The target was a bacterial CoA-binding domain-containing protein.

Target sequence: MAEVQHVDEAFETLKNAKVVAVVGISPKPERPSYYTTEKVVKKGKHKIYLVNPRYAGQEIFGIKVLPSLKDVPEPIDIVNVYRNPAHAEEVIKEALEVGAKAVWFQPGAENLEVIEKYKDKIKIIYNACIGVEAGYL

Starting binder sequence: MTPAELAAVGRERLDIGAEIGDRPALIRHFAILNQLSSIDEDGLEGQAEAIFASVAEQSSELLAELRRKLREHRRRRNQ

Co-folded model of the target and the binder:
Amino acid sequence: MAEVQHVDEAFETLKNAKVVAVVGISPKPERPSYYTTEKVVKKGKHKIYLVNPRYAGQEIFGIKVLPSLKDVPEPIDIVNVYRNPAHAEEVIKEALEVGAKAVWFQPGAENLEVIEKYKDKIKIIYNACIGVEAGYL
Amino acid sequence: MTPAELAAVGRERLDIGAEIGDRPALIRHFAILNQLSSIDEDGLEGQAEAIFASVAEQSSELLAELRRKLREHRRRRNQ
């Protein structure tokens, strides 16, 4: 049964994950989605996929940006989300459709009402920053 | 604060988070910074300057707090 994650469980989820798909990545270095993801990539512990239809076809960190989670060619352990909270339900539905193990909303991307609706369907992490947790690896 | 300076602050907060272990104080700052992540996605490019200015103001207020906590943490570690 899926559960709402606390900060300590966030680190264990990241530590045990292999594949992370980042949704809402920006190619602009000043965006949090860029510099936070850059830290995770540099740790070298995860296979990283980047997803953003706006930037599909571009390369960031030497990784081609994909238009959809459906285009990720292997099972996803963590869908890491940098989108406006208005899109939280859309992302969870896509994650469920592709069979992702967990959705990790970056601080400020979560929608608590939506999380309550889906918490028993998929593992959801919020109130934690993947870049901070990667610093403990 | 310029966009480059704000990004430097964001990167600093990632490193400080690992050092001090005070995740709750940092999460509030990241939530403020993460408002920038939606600009490109939601068609907010015409509002980018205003959004940056608002984020920079909120970030500056919280940055002083974070830097005090880091100095306090480092003093305790060095004792």

All structures and binding outcomes described here were computed, and none was measured in an experiment.

The complex with the binder bearing A18E was predicted to be about as tight as with the starting sequence, which remained the template. In helix 1, A18 had only grazed target G135 and Y136. The glutamate lay against G135 and formed a salt bridge with target K39, while binder D42 lost its hydrogen bond to target H87. An exposed charge pair may have offered little net benefit.

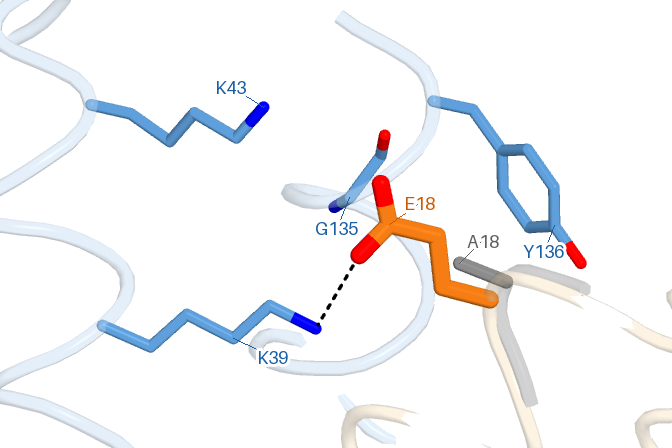
A18E near target K39, K43, G135 and Y136, with the old side chain in gray, the new one in orange and target residues in blue. In every panel, a dashed line is a polar contact in that particular model; the text counts only contacts that most of the models share.

What L36Y produced was far weaker predicted binding. In helix 2, the leucine had rested on target P32, with its backbone hydrogen-bonded to target R31. The tyrosine design could not be placed reliably, so its contacts were unknown, but the ring may have been too bulky for this spot.

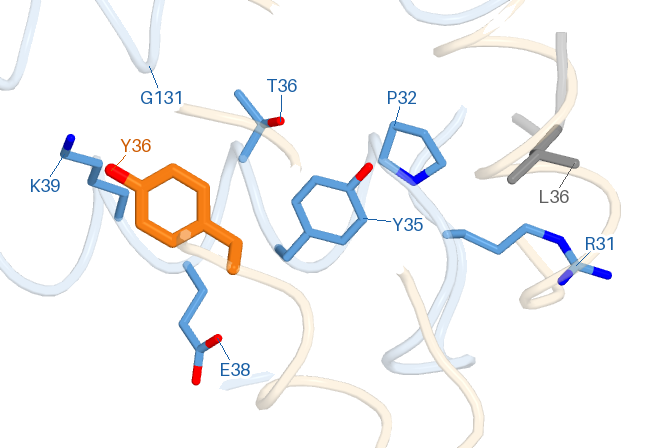
L36Y overlaid on the template's pose, with target R31, P32 and Y35.

L36K was evaluated at the same position, and the prediction was strongly unfavorable, with no dependable binding geometry. Lysine put a charge where leucine had offered target P32 a nonpolar surface. Together with L36Y, this suggested a need for both leucine's shape and its hydrophobicity.

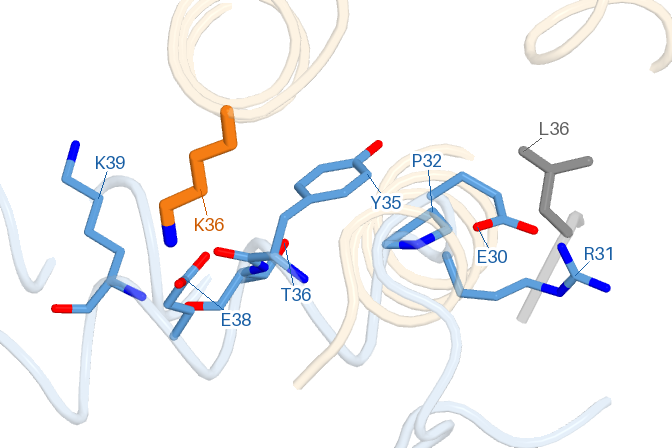
L36K overlaid on the template's pose, with target E30, R31, P32 and Y35.

With D40H, the modelled complex was looser than with the template. The helix 2 aspartate had formed salt bridges with target K28 and R31, hydrogen-bonded to S26 and touched Y55, while its backbone bonded to target R54. Histidine gave no clear pose, plausibly because it lacked the negative charge suited to this basic patch.

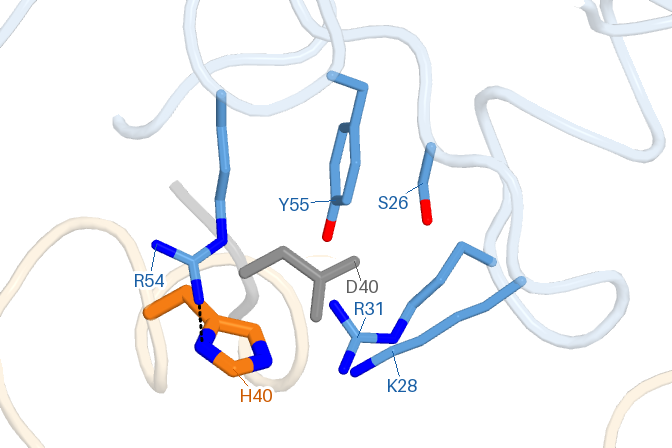
D40H among target S26, K28, R31, R54 and Y55.

L14V + E41R produced weaker predicted binding. Binder L14, in helix 1, had nestled against target Y35, T36, K39 and G131, and binder E41, in helix 2, had paired with target R83. The new contacts were uncertain. Valine's shorter reach or repulsion between the arginines could have been responsible, but the two edits were not tested separately.

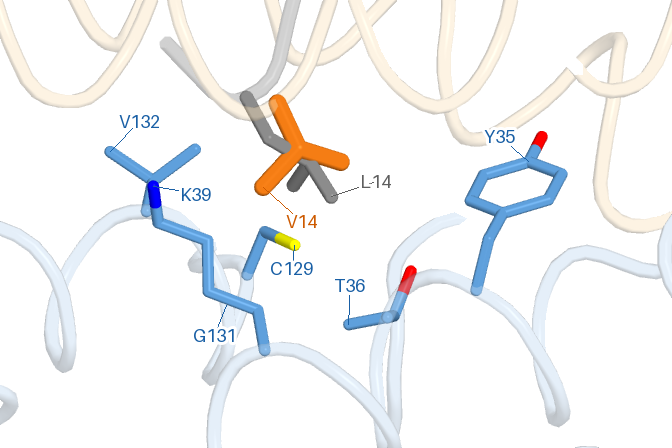
L14V with target Y35, T36, K39 and G131.

For S37L, the computed call on binding was unfavorable. The helix 2 serine had made only glancing contact with target Y82, and the leucine design had no trustworthy placement. The contacts did not explain the loss, though there may have been little room for a larger nonpolar group.

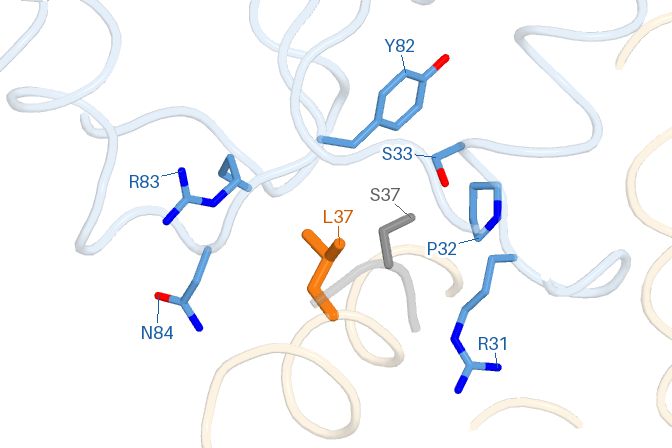
S37L near target R31, P32, Y82 and R83.

The binder bearing D40S was expected to form a looser complex than the template, and its pose was unresolved. Serine could in principle still hydrogen-bond, but could not replace the salt bridges to target K28 and R31. As with histidine, the missing carboxylate was the likely cause.

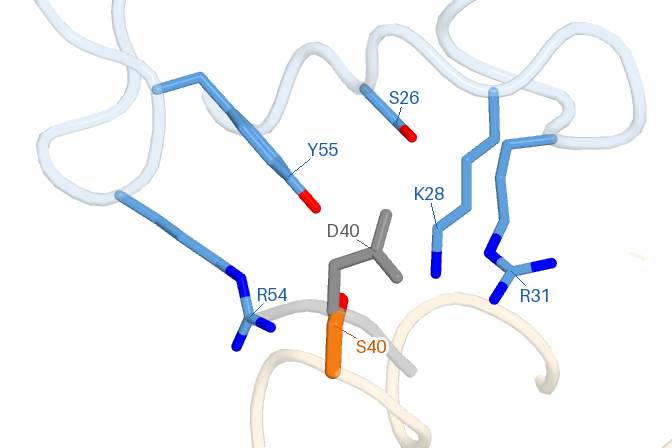
D40S among target S26, K28, R31, R54 and Y55.

What N34V produced was a large drop in predicted affinity. In helix 2, N34 had lightly brushed target P32, Y82 and the P107 to A109 stretch. No reliable pose emerged with valine. Its nonpolar, beta-branched side chain may have suited neither the target's nearby loop backbone nor the binder's own helix.

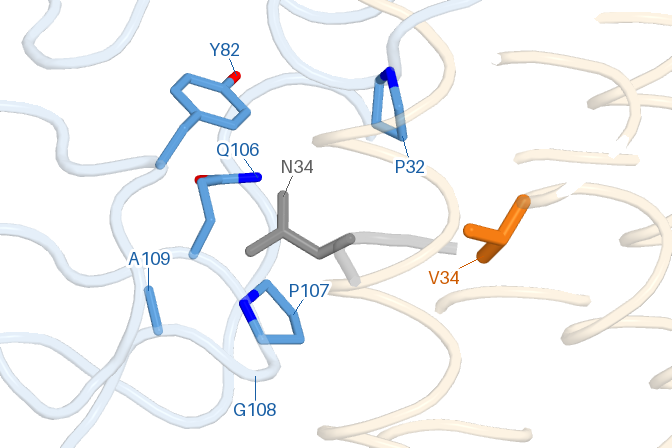
N34V overlaid on the template's pose, with target P32, Y82, P107 and G108.

E45Y was assessed for its effect on binding, and the prediction was unfavorable. The glutamate had reached from helix 3 to form a salt bridge with target R54. Where the tyrosine would sit was unclear, but removing an acid beside the target's basic loops probably cost some attraction.

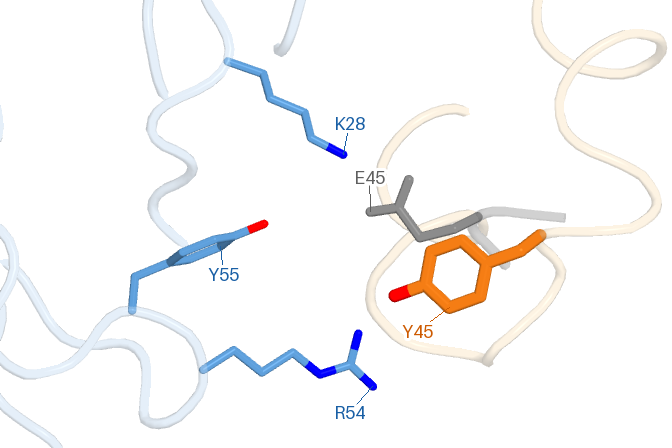
E45Y beside target K28, R54 and Y55.

The complex with the binder bearing A31L + L36K was computed to be far looser than with the template, and its geometry was uncertain. Both positions lay in helix 2, where A31 had sat against target P107 and L36 against target P32. Since L36K alone had already caused a large loss, little could be concluded about A31L except that it did not rescue the design.

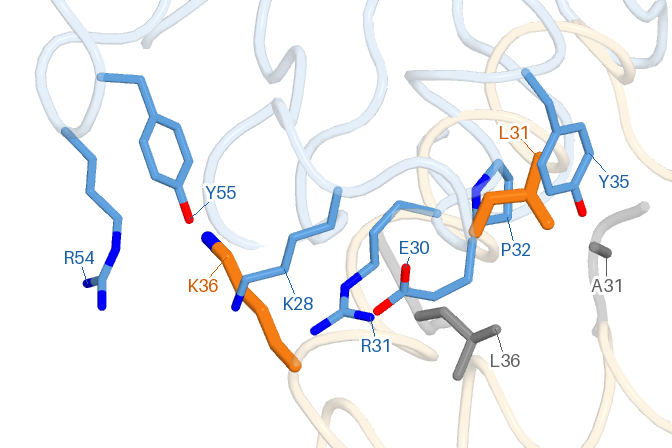
A31L + L36K overlaid on the template's pose, with target E30, R31, P32 and Y35.

R11M left predicted binding essentially unaltered and was not kept. The helix 1 arginine had lain on target Y35, formed a salt bridge with target E38 and hydrogen-bonded to the backbone of target P29. Methionine retained only the contact with Y35, which suggested that the two polar links added little on balance.

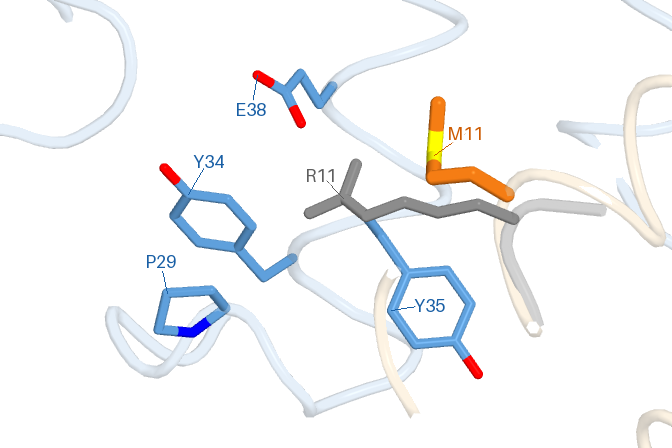
R11M with target P29, Y34, Y35 and E38.

S38R was evaluated for its effect on binding, and the computed call was favorable, making this design the new template. Both the serine and the arginine, in helix 2, only skimmed target N84, and binder D42 lost its hydrogen bond to target H87. The contacts did not account for the gain. Arginine's greater tendency to form a helix was one possible reason.

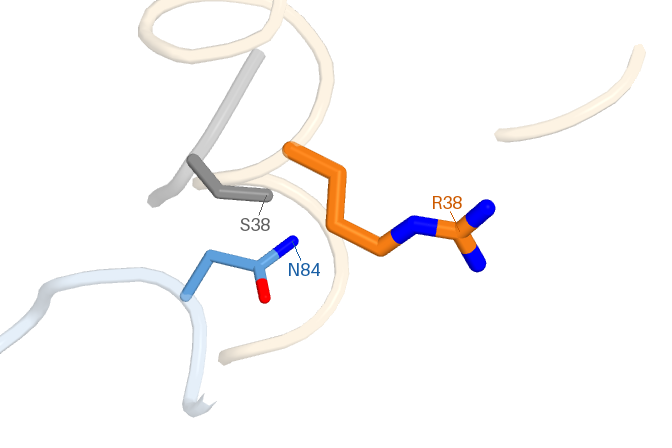
S38R next to target N84.

With A18H added to the S38R template, the complex was predicted to be looser. Where alanine had hardly reached target G135 and Y136, histidine leaned on both and hydrogen-bonded to the G135 backbone. However, binder L14 lost contact with target T36, and binder F30 with target V132. Glutamate had been tolerated here in the earlier template, so the rigid ring, more than added size, may have disturbed the packing nearby.

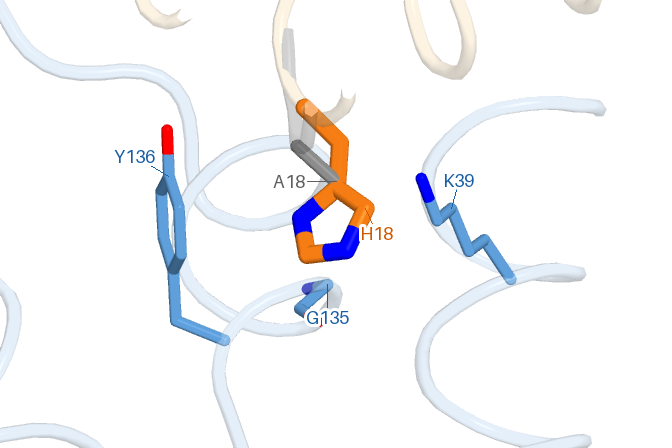
A18H near target K39, G135 and Y136.

What G17I produced was much tighter predicted binding, and it joined S38R in the template. The helix 1 glycine had made a backbone hydrogen bond to target Y136, whereas isoleucine had no consistent contact with the target. Along the same helix, binder L6, A7 and A18 gained contacts with target E30, P29 and V132, respectively, while binder L14 lost its links to target K39 and G131. Replacing a flexible glycine may have steadied the helix and changed how it sat on the target.

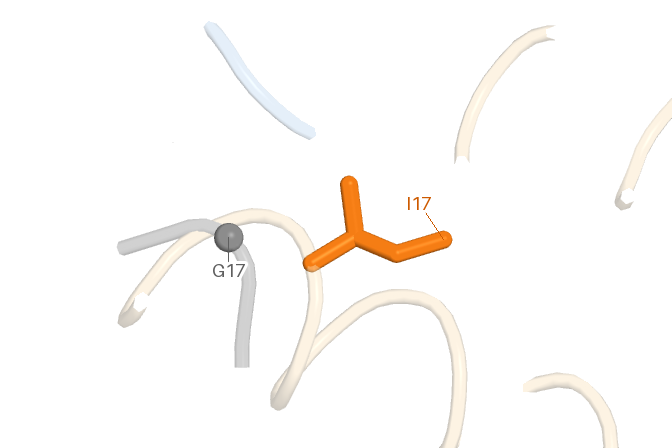
G17I in the binder, with no target residue close enough to be drawn.

For R23Q + L33M, the modelled effect on binding was favorable, and both helix 2 edits entered the template. Glutamine kept the arginine's hydrogen bond to the backbone of target N127 but gave up its contact with target V7. Methionine preserved the leucine's contact with target P32 and also reached target Y35. That wider nonpolar contact may have helped, but neither edit was tried alone.

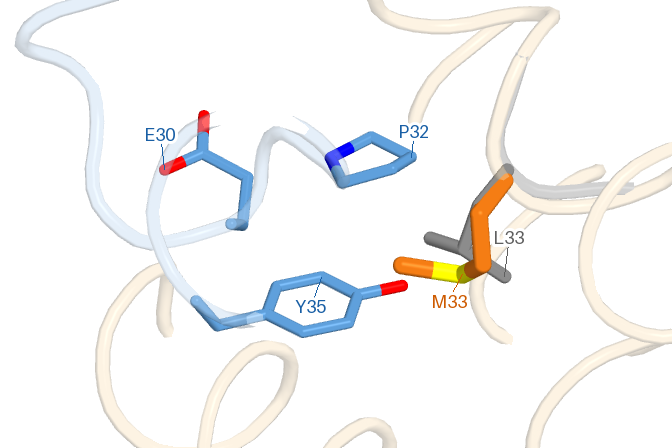
L33M with target E30, P32 and Y35.

The binder bearing N34I + E41Y was expected to form a far looser complex than the template. Binder N34 had hydrogen-bonded to the backbone of target P107, whereas isoleucine simply rested against target G108. Binder E41 had lain against target R83 and N84 and bonded to the N84 backbone, whereas tyrosine only grazed target Y82 and N84. The binder also shifted, separating its A18, L26 and R38 from target Y136, P107 and N84, respectively. The loss echoed N34V, though it could not be assigned to either edit.

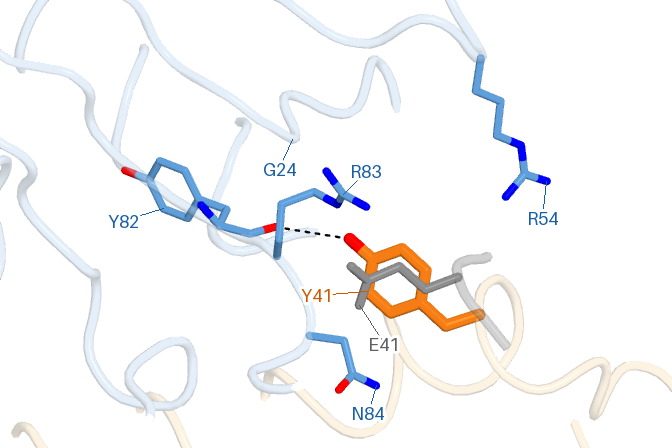
E41Y near target R54, Y82, R83 and N84.

The best design overall carried G17I + R23Q + L33M + S38R. It was predicted to bind far better than the starting sequence, and its interface was modelled with confidence.

Final binder sequence: MTPAELAAVGRERLDIIAEIGDQPALIRHFAIMNQLSRIDEDGLEGQAEAIFASVAEQSSELLAELRRKLREHRRRRNQ

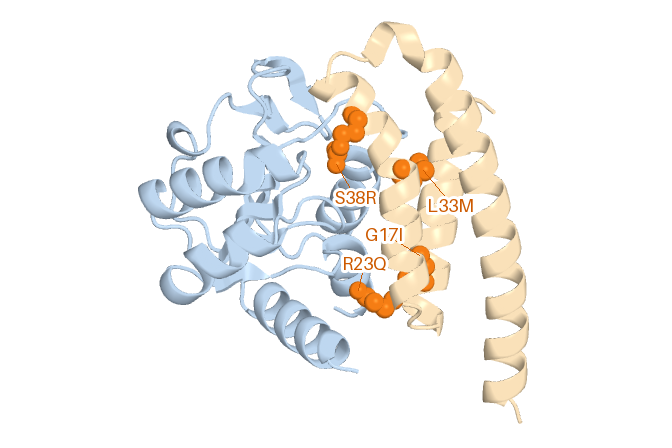
The whole final complex, with the target in pale blue, the binder in pale orange and the side chains that differ from the start as orange spheres.

The predictions favored a binder that met the target's basic loops with acids and covered target P32, Y35 and P107 with nonpolar side chains. The clearest preferences lay in helix 2: leucine at 36 beside target R31, aspartate at 40 for target K28 and R31, and asparagine at 34 for the backbone of target P107. Binder L14, L26, F30 and M33 supplied further nonpolar contact and E41 met target R83 and N84, though none of these was tested alone. Glutamate was preferred to tyrosine at 45, even though its salt bridge was absent from the final model. Isoleucine in place of glycine at 17 and arginine at 38 were favored despite little direct contact when introduced, perhaps because they supported the helices.

The predictions argued against tyrosine or lysine at binder position 36, loss of the charge at 40, a beta-branched hydrophobe at 34, leucine at 37 and histidine at 18. Adding a salt bridge at 18 or removing one at 11 made little difference to computed binding.